# Mutating a nanobody against an HxlR-type helix-turn-helix protein

The starting design is a 118-residue nanobody, modelled against a bacterial HTH hxlR-type domain-containing protein.

Target sequence: MKDFFFVCPVETTLNLIGNKWKFLIIRDLLQGTKRFGELKKSIGASKNQSISQNVLTQNLRELEEAKLITRKVYAEVPPRVEYSLTPLGFTLQSVLTSLESWGRSYQNL

Starting nanobody: QVQLVESGGGLVQAGGSLRLSCAASGSTSSIAVMGWYRQAPGKERELVAAIDIRDGSTYYADSVKGRFTISRDNAKNTVYLQMNSLKPEDTAVYYCAAIPRGILNTYWGQGTQVTVSS

Co-folded model of the target and the binder:
Amino acid sequence: MKDFFFVCPVETTLNLIGNKWKFLIIRDLLQGTKRFGELKKSIGASKNQSISQNVLTQNLRELEEAKLITRKVYAEVPPRVEYSLTPLGFTLQSVLTSLESWGRSYQNL
Amino acid sequence: QVQLVESGGGLVQAGGSLRLSCAASGSTSSIAVMGWYRQAPGKERELVAAIDIRDGSTYYADSVKGRFTISRDNAKNTVYLQMNSLKPEDTAVYYCAAIPRGILNTYWGQGTQVTVSS
């Protein structure tokens, strides 16, 4: 009897955060709370290309659905919208640190 | 640098309770999240609970929801894990972790043994 098929834990992680936009969003939110425009600017500048508003919006929605970020709206004029990592989202720091360490070693070959 | 000192582990009967403490010292102002991981023999270290130091929001693994509570005392730079209704499968070494903002290394405590006998 099987309740459902086994999924490799690496595959689970990739299904949640396995594209470059999500890693860049998480990297930038590890620095602290950001507004949409701040994320769009920082991601675009570091990649010498702009991320479209639709692509950023969709990736933020997916991260929120995964419970890795929160979106908070402040009642101001105009409304202020902020994105932050959840406590679970912060635990991805070790994943990003490992990716950076390995990538740096590879770059030095 | 941040140093983490855990305490409160030990041997307890199934159904019992323990409270773990983790005191942080050093450059603690950069810490965003503190939490507890556990590692049973032959298993991967797993996240148990975490708390955002600034806003108090929490995360719990499904296996401990309703039984464990993480809390903080920011004045003492200390987090606690109240573990109720303990089961033999909760037996593990419990590690405190502190996650600073940015792409930096997580700080780890030395671990404290929790043993739940049937």

Residues are numbered sequentially along each chain, without an antibody numbering scheme. All structures and outcomes here are computed predictions, and none has been measured.

The nanobody sits mainly on a helical stretch of the target. Its CDR1 residues A32 and V33 pack against target F90, with V33 also reaching P87. Framework L47 meets target T91, and Y59 in CDR2 rests on target L88. CDR3 supplies both packing and hydrogen bonds, many of them around target Q93.

Every mutation is in the nanobody, and the residues it contacts belong to the target. Each mutant is made from, and compared with, the best design so far, called the incumbent.

## T to P at position 58, R to L at 101, L to P at 104, T to F at 106

Q: In CDR2, T58 grazes target P87. In CDR3, R101 lies lightly against target L30, Q31 and Q93, L104 brushes Q93 and T97, and T106 hydrogen-bonds to Q93. What happens when all four change?

A: The mutant is a far poorer predicted binder and is dropped. It has no reliable placement on the target. Phenylalanine cannot make the threonine's hydrogen bond, and prolines restrict the backbone, so either could contribute.

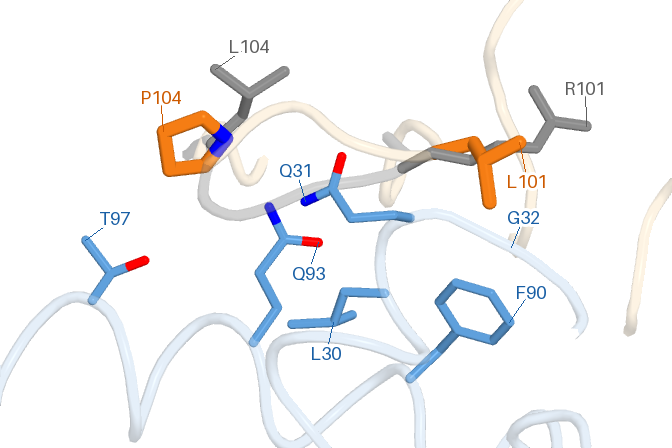
R to L at 101 and L to P at 104 near target L30, Q31, Q93 and T97, with old side chains gray, new ones orange and target residues blue. Each close-up shows one of several predicted models, with close polar atoms joined by dashes; the description keeps to bonds found in a majority of the models.

## S to I at position 57, G to Y at 102

Q: S57 in CDR2 skims target P87. The backbone of G102 hydrogen-bonds to target Q93 and to the backbone of L30. How do larger, more hydrophobic residues fare?

A: The pair is predicted to be very harmful, and the starting design stays. No convincing complex emerges. A ring at 102 might disturb those backbone bonds, but its effect cannot be separated from the isoleucine's.

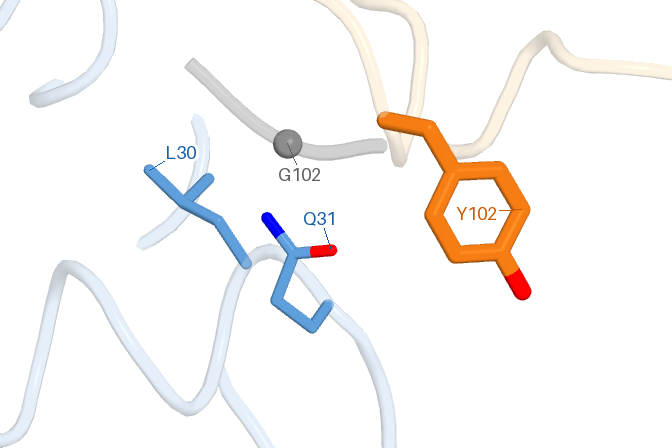
G to Y at 102 beside target L30 and Q31.

## V to Y at position 33, D to I at 52, I to W at 103, N to L at 105

Q: V33 packs on target P87 and F90, which D52 in CDR2 only brushes. In CDR3, I103 packs on target R27 and L96, while N105 grazes Q93 and T97. What does this set do?

A: The modelled interface deteriorates sharply, so the set is discarded. The nanobody's position becomes uncertain. Large aromatics may crowd sites that smaller side chains already fill.

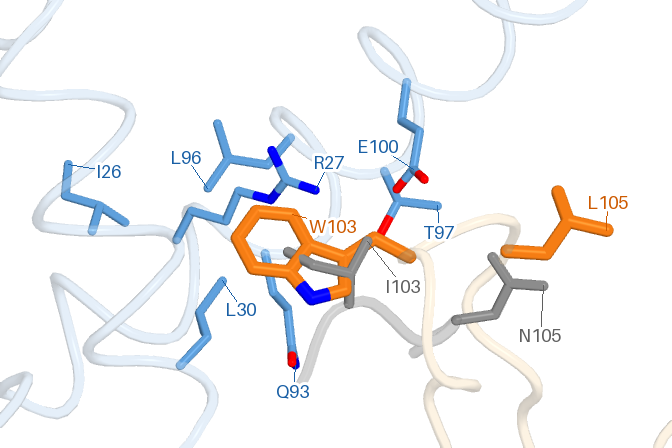
I to W at 103 and N to L at 105 among target R27, L30, Q93, L96 and T97.

## P to K at position 100, G to K at 102, I to S at 103, N to D at 105

Q: The backbones of P100 and G102 bond to target Q93, and G102 also bonds to L30. I103 leans on target R27 and L96, and N105 lies at the edge of Q93 and T97. How does a more polar CDR3 compare?

A: It is far inferior by the score and is not kept. No pose can be trusted. Losing proline's rigidity and isoleucine's hydrophobic surface together plausibly unsettles the loop.

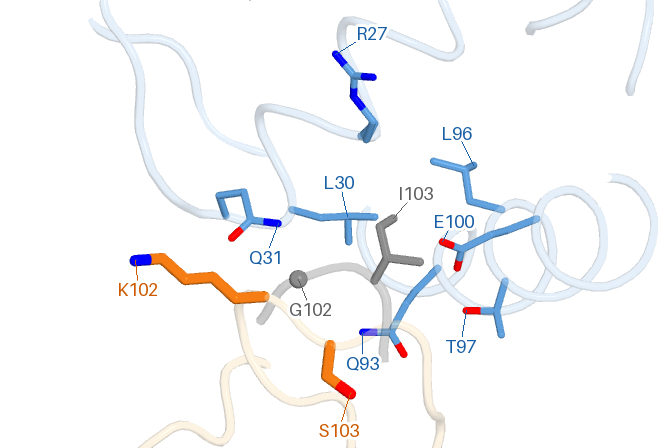
I to S at 103 and G to K at 102, laid onto the earlier design's pose near target R27, L30, Q93 and L96.

## P to A at position 100, G to K at 102, I to S at 103, N to T at 105

Q: These are the same positions, with the same contacts around target L30, Q93 and L96. What if 100 and 105 take small, uncharged residues?

A: This too is predicted to impair binding severely, leaving the incumbent in place. The pose is again undefined. Charges at 100 and 105 therefore seem unnecessary for the loss, and suspicion falls on what the two mutants share, including the removal of P100 and I103.

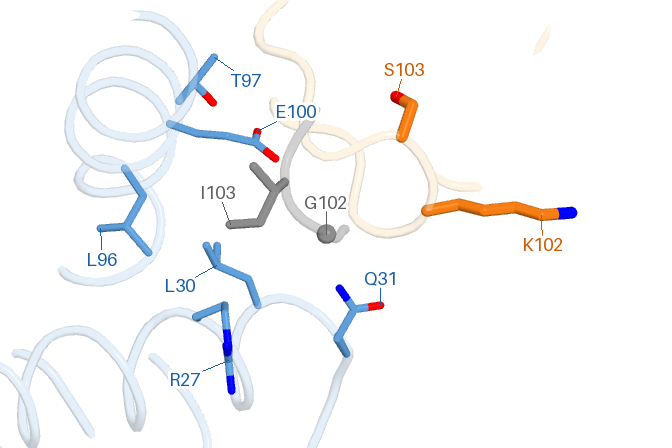
I to S at 103 and G to K at 102, overlaid on the earlier design's pose beside target R27, L30, Q31 and L96.

## A to M at position 50, I to T at 99, I to H at 103, N to L at 105

Q: A50 in CDR2 just reaches target P87, and I99 in CDR3 packs on F90, T91 and Q93. I103 meets target R27 and L96, and N105 skims Q93 and T97. What follows from replacing them?

A: Predicted binding is much poorer, and the mutant is set aside. It finds no dependable docking position. Both isoleucines become more polar, which may cost hydrophobic packing, though no mutation is isolated.

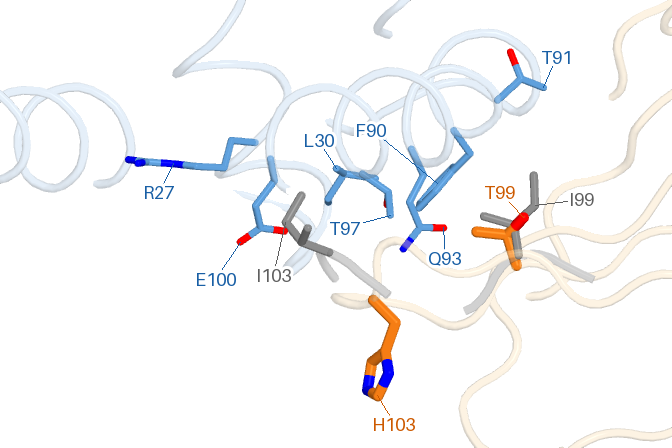
I to H at 103 and I to T at 99 near target R27, L30, F90, T91 and Q93.

## S to D at position 57

Q: S57 makes only glancing contact with target P87. Does an acidic side chain matter here?

A: It is predicted to be harmless but no improvement, so the incumbent stands. D57 packs more closely on target P87, but proline offers no charge to pair with, which may explain the lack of gain.

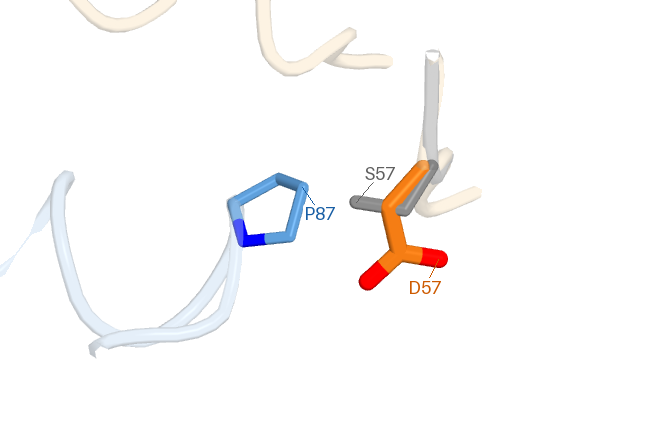
S to D at 57 next to target P87.

## Y to F at position 59

Q: Y59 rests on target L88. What happens without its hydroxyl?

A: The score is about level, and the mutation is not adopted. F59 still packs on target L88, suggesting that the ring supplies the contact.

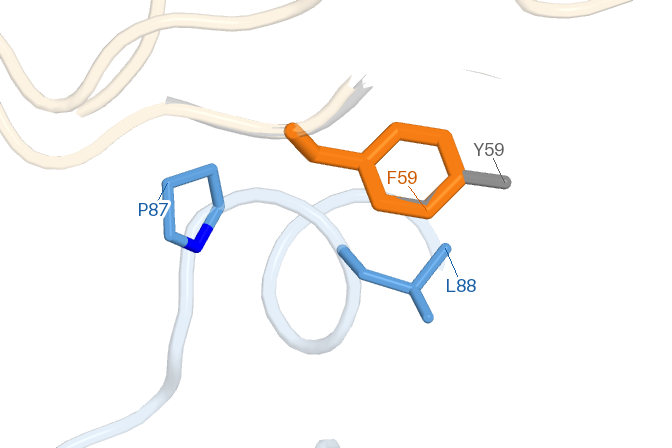
Y to F at 59 beside target P87 and L88.

## I to Y at position 99

Q: I99 sits against target F90, T91 and Q93. How does an aromatic ring do in its place?

A: The mutation is predicted to improve binding, and this mutant becomes the incumbent. Y99 keeps the same partners. Its broad ring probably covers this partly aromatic, partly polar patch of helix more fully.

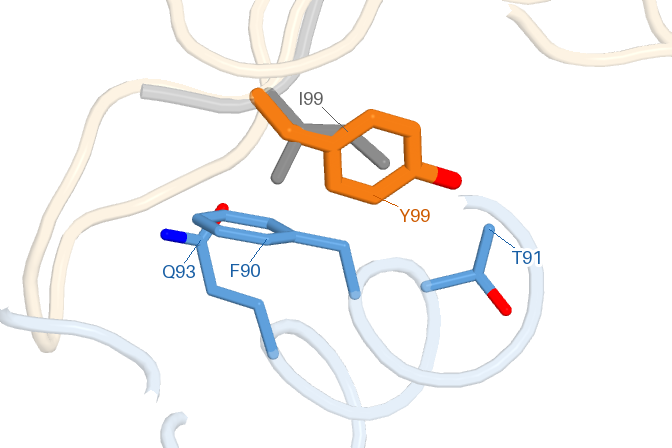
I to Y at 99 against target F90, T91 and Q93.

## A to R at position 50, S to E at 57, R to F at 101, I to L at 103

Q: In the Y99 incumbent, A50 grazes target P87 and S57 packs on it. R101 lies on target Q31, and I103 on R27, L30, L96 and T97. What do these mutations bring?

A: They are predicted to be very harmful and are abandoned. The complex has no credible arrangement. A long, charged arginine near the nonpolar target P87 is one possible cause, but it is not tested alone.

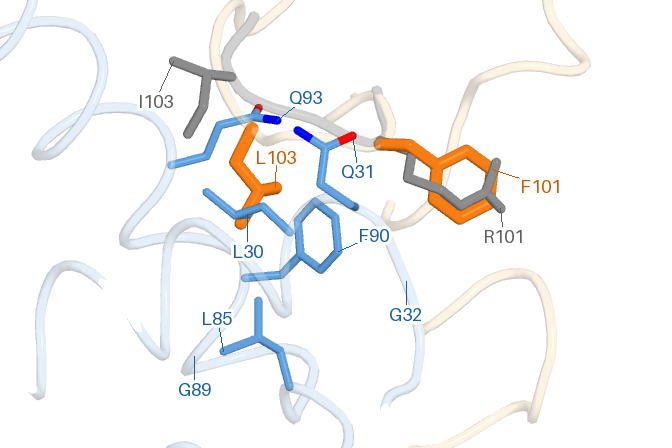
I to L at 103 and R to F at 101, placed on the earlier design's pose near target L30, Q31, G32 and F90.

## S to D at position 57, Y to F at 59, R to Y at 101, I to L at 103

Q: S57 and Y59 cover target P87 and L88. R101 contacts target Q31, and I103 spans R27, L30, L96 and T97. How does this combination fare?

A: It is superior by the score, and all four mutations carry forward. D57 and F59 keep the old partners, Y101 packs on target G32, and L103 settles on L96 and T97. Since the mutations at 57 and 59 were each neutral earlier, the gain probably comes from CDR3, perhaps because a flat ring can lie close to a loop glycine. Leucine at 103 also appeared in the previous mutant, so it is unlikely to explain that loss alone.

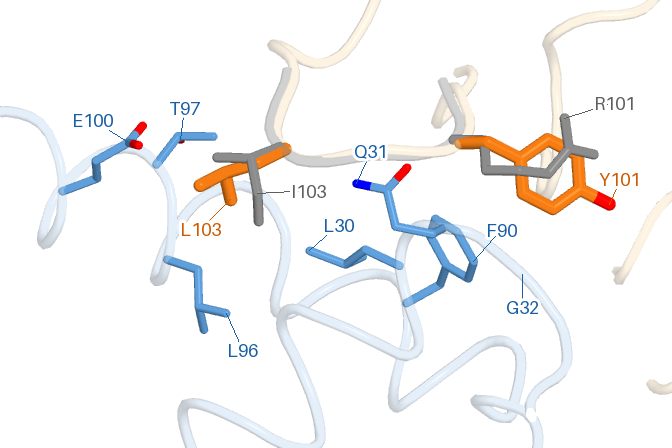
I to L at 103 and R to Y at 101 near target Q31, G32, L96 and T97.

## D to S at position 57

Q: D57 packs on target P87. What does restoring serine do?

A: Predicted binding is essentially unchanged, and the incumbent keeps D57. The contact with target P87 loosens, supporting the view that the aspartate contributes little.

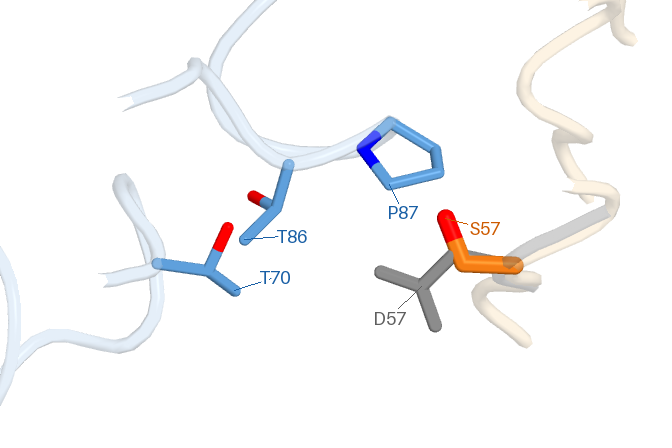
D to S at 57 near target T70, T86 and P87.

## A to L at position 50, D to W at 52

Q: A50 brushes target P87, and D52 brushes L85 and P87. What comes of adding hydrophobic bulk to CDR2?

A: The mutant is neither a better nor a poorer predicted binder, and it is not retained. L50 packs on target P87 and T91, and W52 on P87 and F90. These added contacts do not explain the flat result.

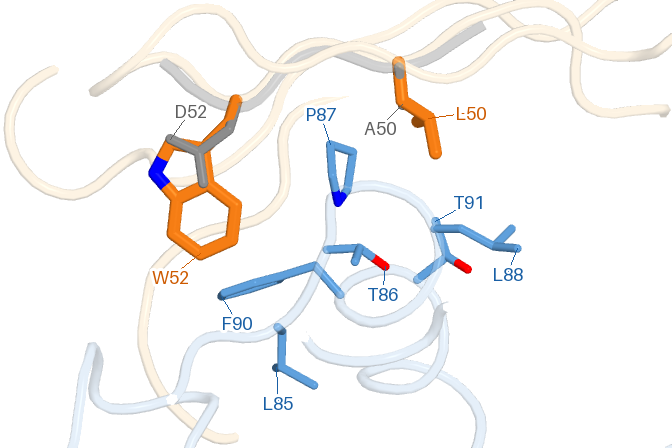
D to W at 52 and A to L at 50 around target L85, P87, F90 and T91.

## G to R at position 102, L to K at 104

Q: G102 bonds through its backbone to target L30 and Q93, and L104 skims Q93 and T97. How do two positive charges affect the loop?

A: They are predicted to be harmless, without displacing the incumbent. R102 preserves the backbone bonds, and K104 remains peripheral. Glycine is evidently not essential at 102, at least in this background.

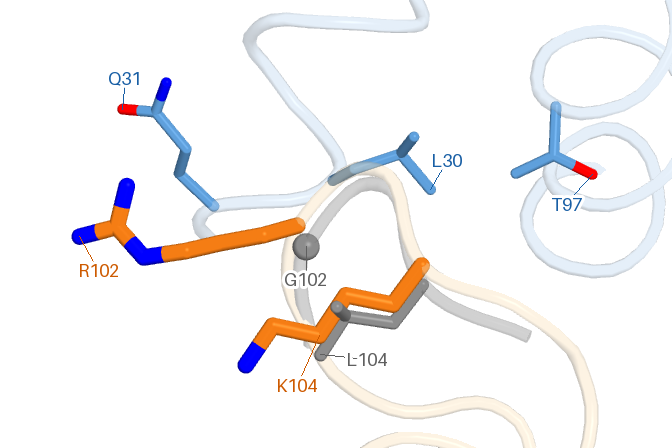
G to R at 102 and L to K at 104 near target L30, Q31 and T97.

## Y to S at position 101, G to A at 102, L to R at 103, N to R at 105

Q: Y101 lies on target G32, G102 bonds to L30 and Q93, L103 packs on L96 and T97, and N105 grazes Q93 and T97. What happens when all are replaced?

A: The modelled interface deteriorates greatly, and the incumbent remains. S101 only brushes target L30 and F90, while A102 loses the backbone bonds and grazes L30 and Q31. R103 and R105 make backbone hydrogen bonds to target Q93, and L104 makes one to T97. Nanobody L47 and A50 gain packing on target T91 and P87, respectively. The loop appears to have shifted, and the new contacts seemingly cannot replace its former anchors.

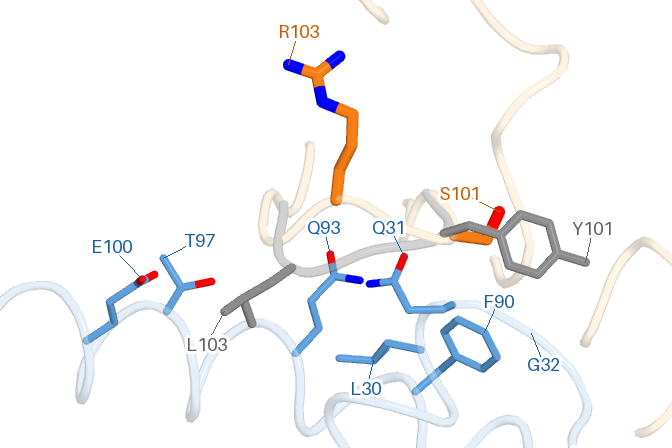
L to R at 103 and Y to S at 101 among target L30, G32, F90, Q93 and T97.

## A to L at position 50, L to G at 104

Q: A50 just reaches target P87, and L104 lies loosely by Q93 and T97. What results from enlarging one and trimming the other?

A: The pair is predicted to be helpful and becomes the incumbent. L50 packs on target P87 and T91, and the G104 backbone hydrogen-bonds to T97, although L103 no longer packs there. Leucine may fill spare room while glycine lets the loop approach the helix. Neither earns sole credit: L50 brought no gain alongside W52, and a similar bond from 104 appeared in the previous, much poorer mutant.

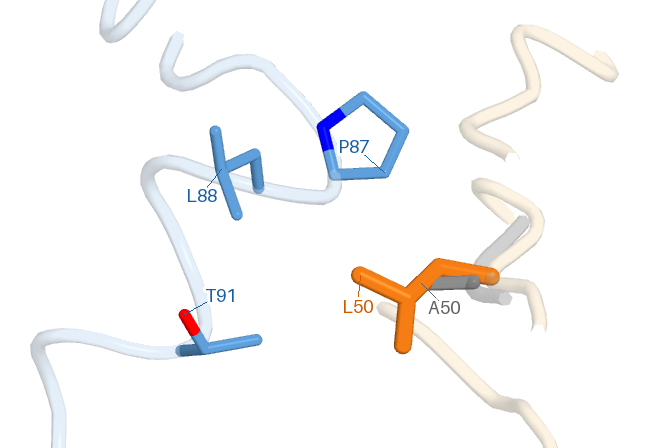
A to L at 50 beside target P87, L88 and T91.

## What the target asks of a binder

That incumbent is the best design overall, a far better predicted binder than the start, with a confidently modelled interface. It carries L50, D57, F59, Y99, Y101, L103 and G104.

Final nanobody: QVQLVESGGGLVQAGGSLRLSCAASGSTSSIAVMGWYRQAPGKERELVALIDIRDGDTFYADSVKGRFTISRDNAKNTVYLQMNSLKPEDTAVYYCAAYPYGLGNTYWGQGTQVTVSS

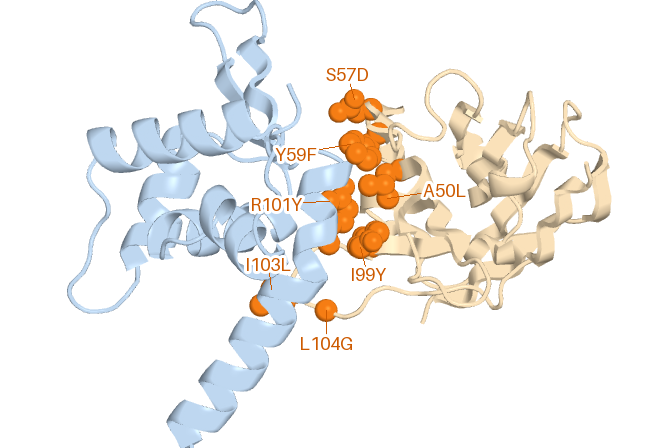
The whole final complex, with the target pale blue, the nanobody pale orange and side chains that differ from the start as orange spheres.

The predictions favor covering target P87, L88, F90 and T91 with largely hydrophobic side chains. Nanobody A32 and V33 stay compact, leucine fits at 50, and either tyrosine or phenylalanine serves at 59. Tyrosine at 99 has the clearest support, as the only mutation that helps by itself. Position 57 accepts serine or aspartate, while the unmutated D55 forms a salt bridge with target K72 in the final model.

They also favor a CDR3 whose backbone bonds to the target, from P100 to Q93, from 102 to L30 and Q93, and from G104 to T97. Alongside these, Y101 lies on target G32, and an aliphatic residue at 103 packs on L96, with the final leucine also reaching E100.

The predictions argue against polar or very bulky residues at 103, and against remodelling CDR3 in ways that cost its backbone bonds. Mutants that replace P100 or N105 also fare badly, but all these warnings come from combined mutations, so the blame on any single position remains uncertain.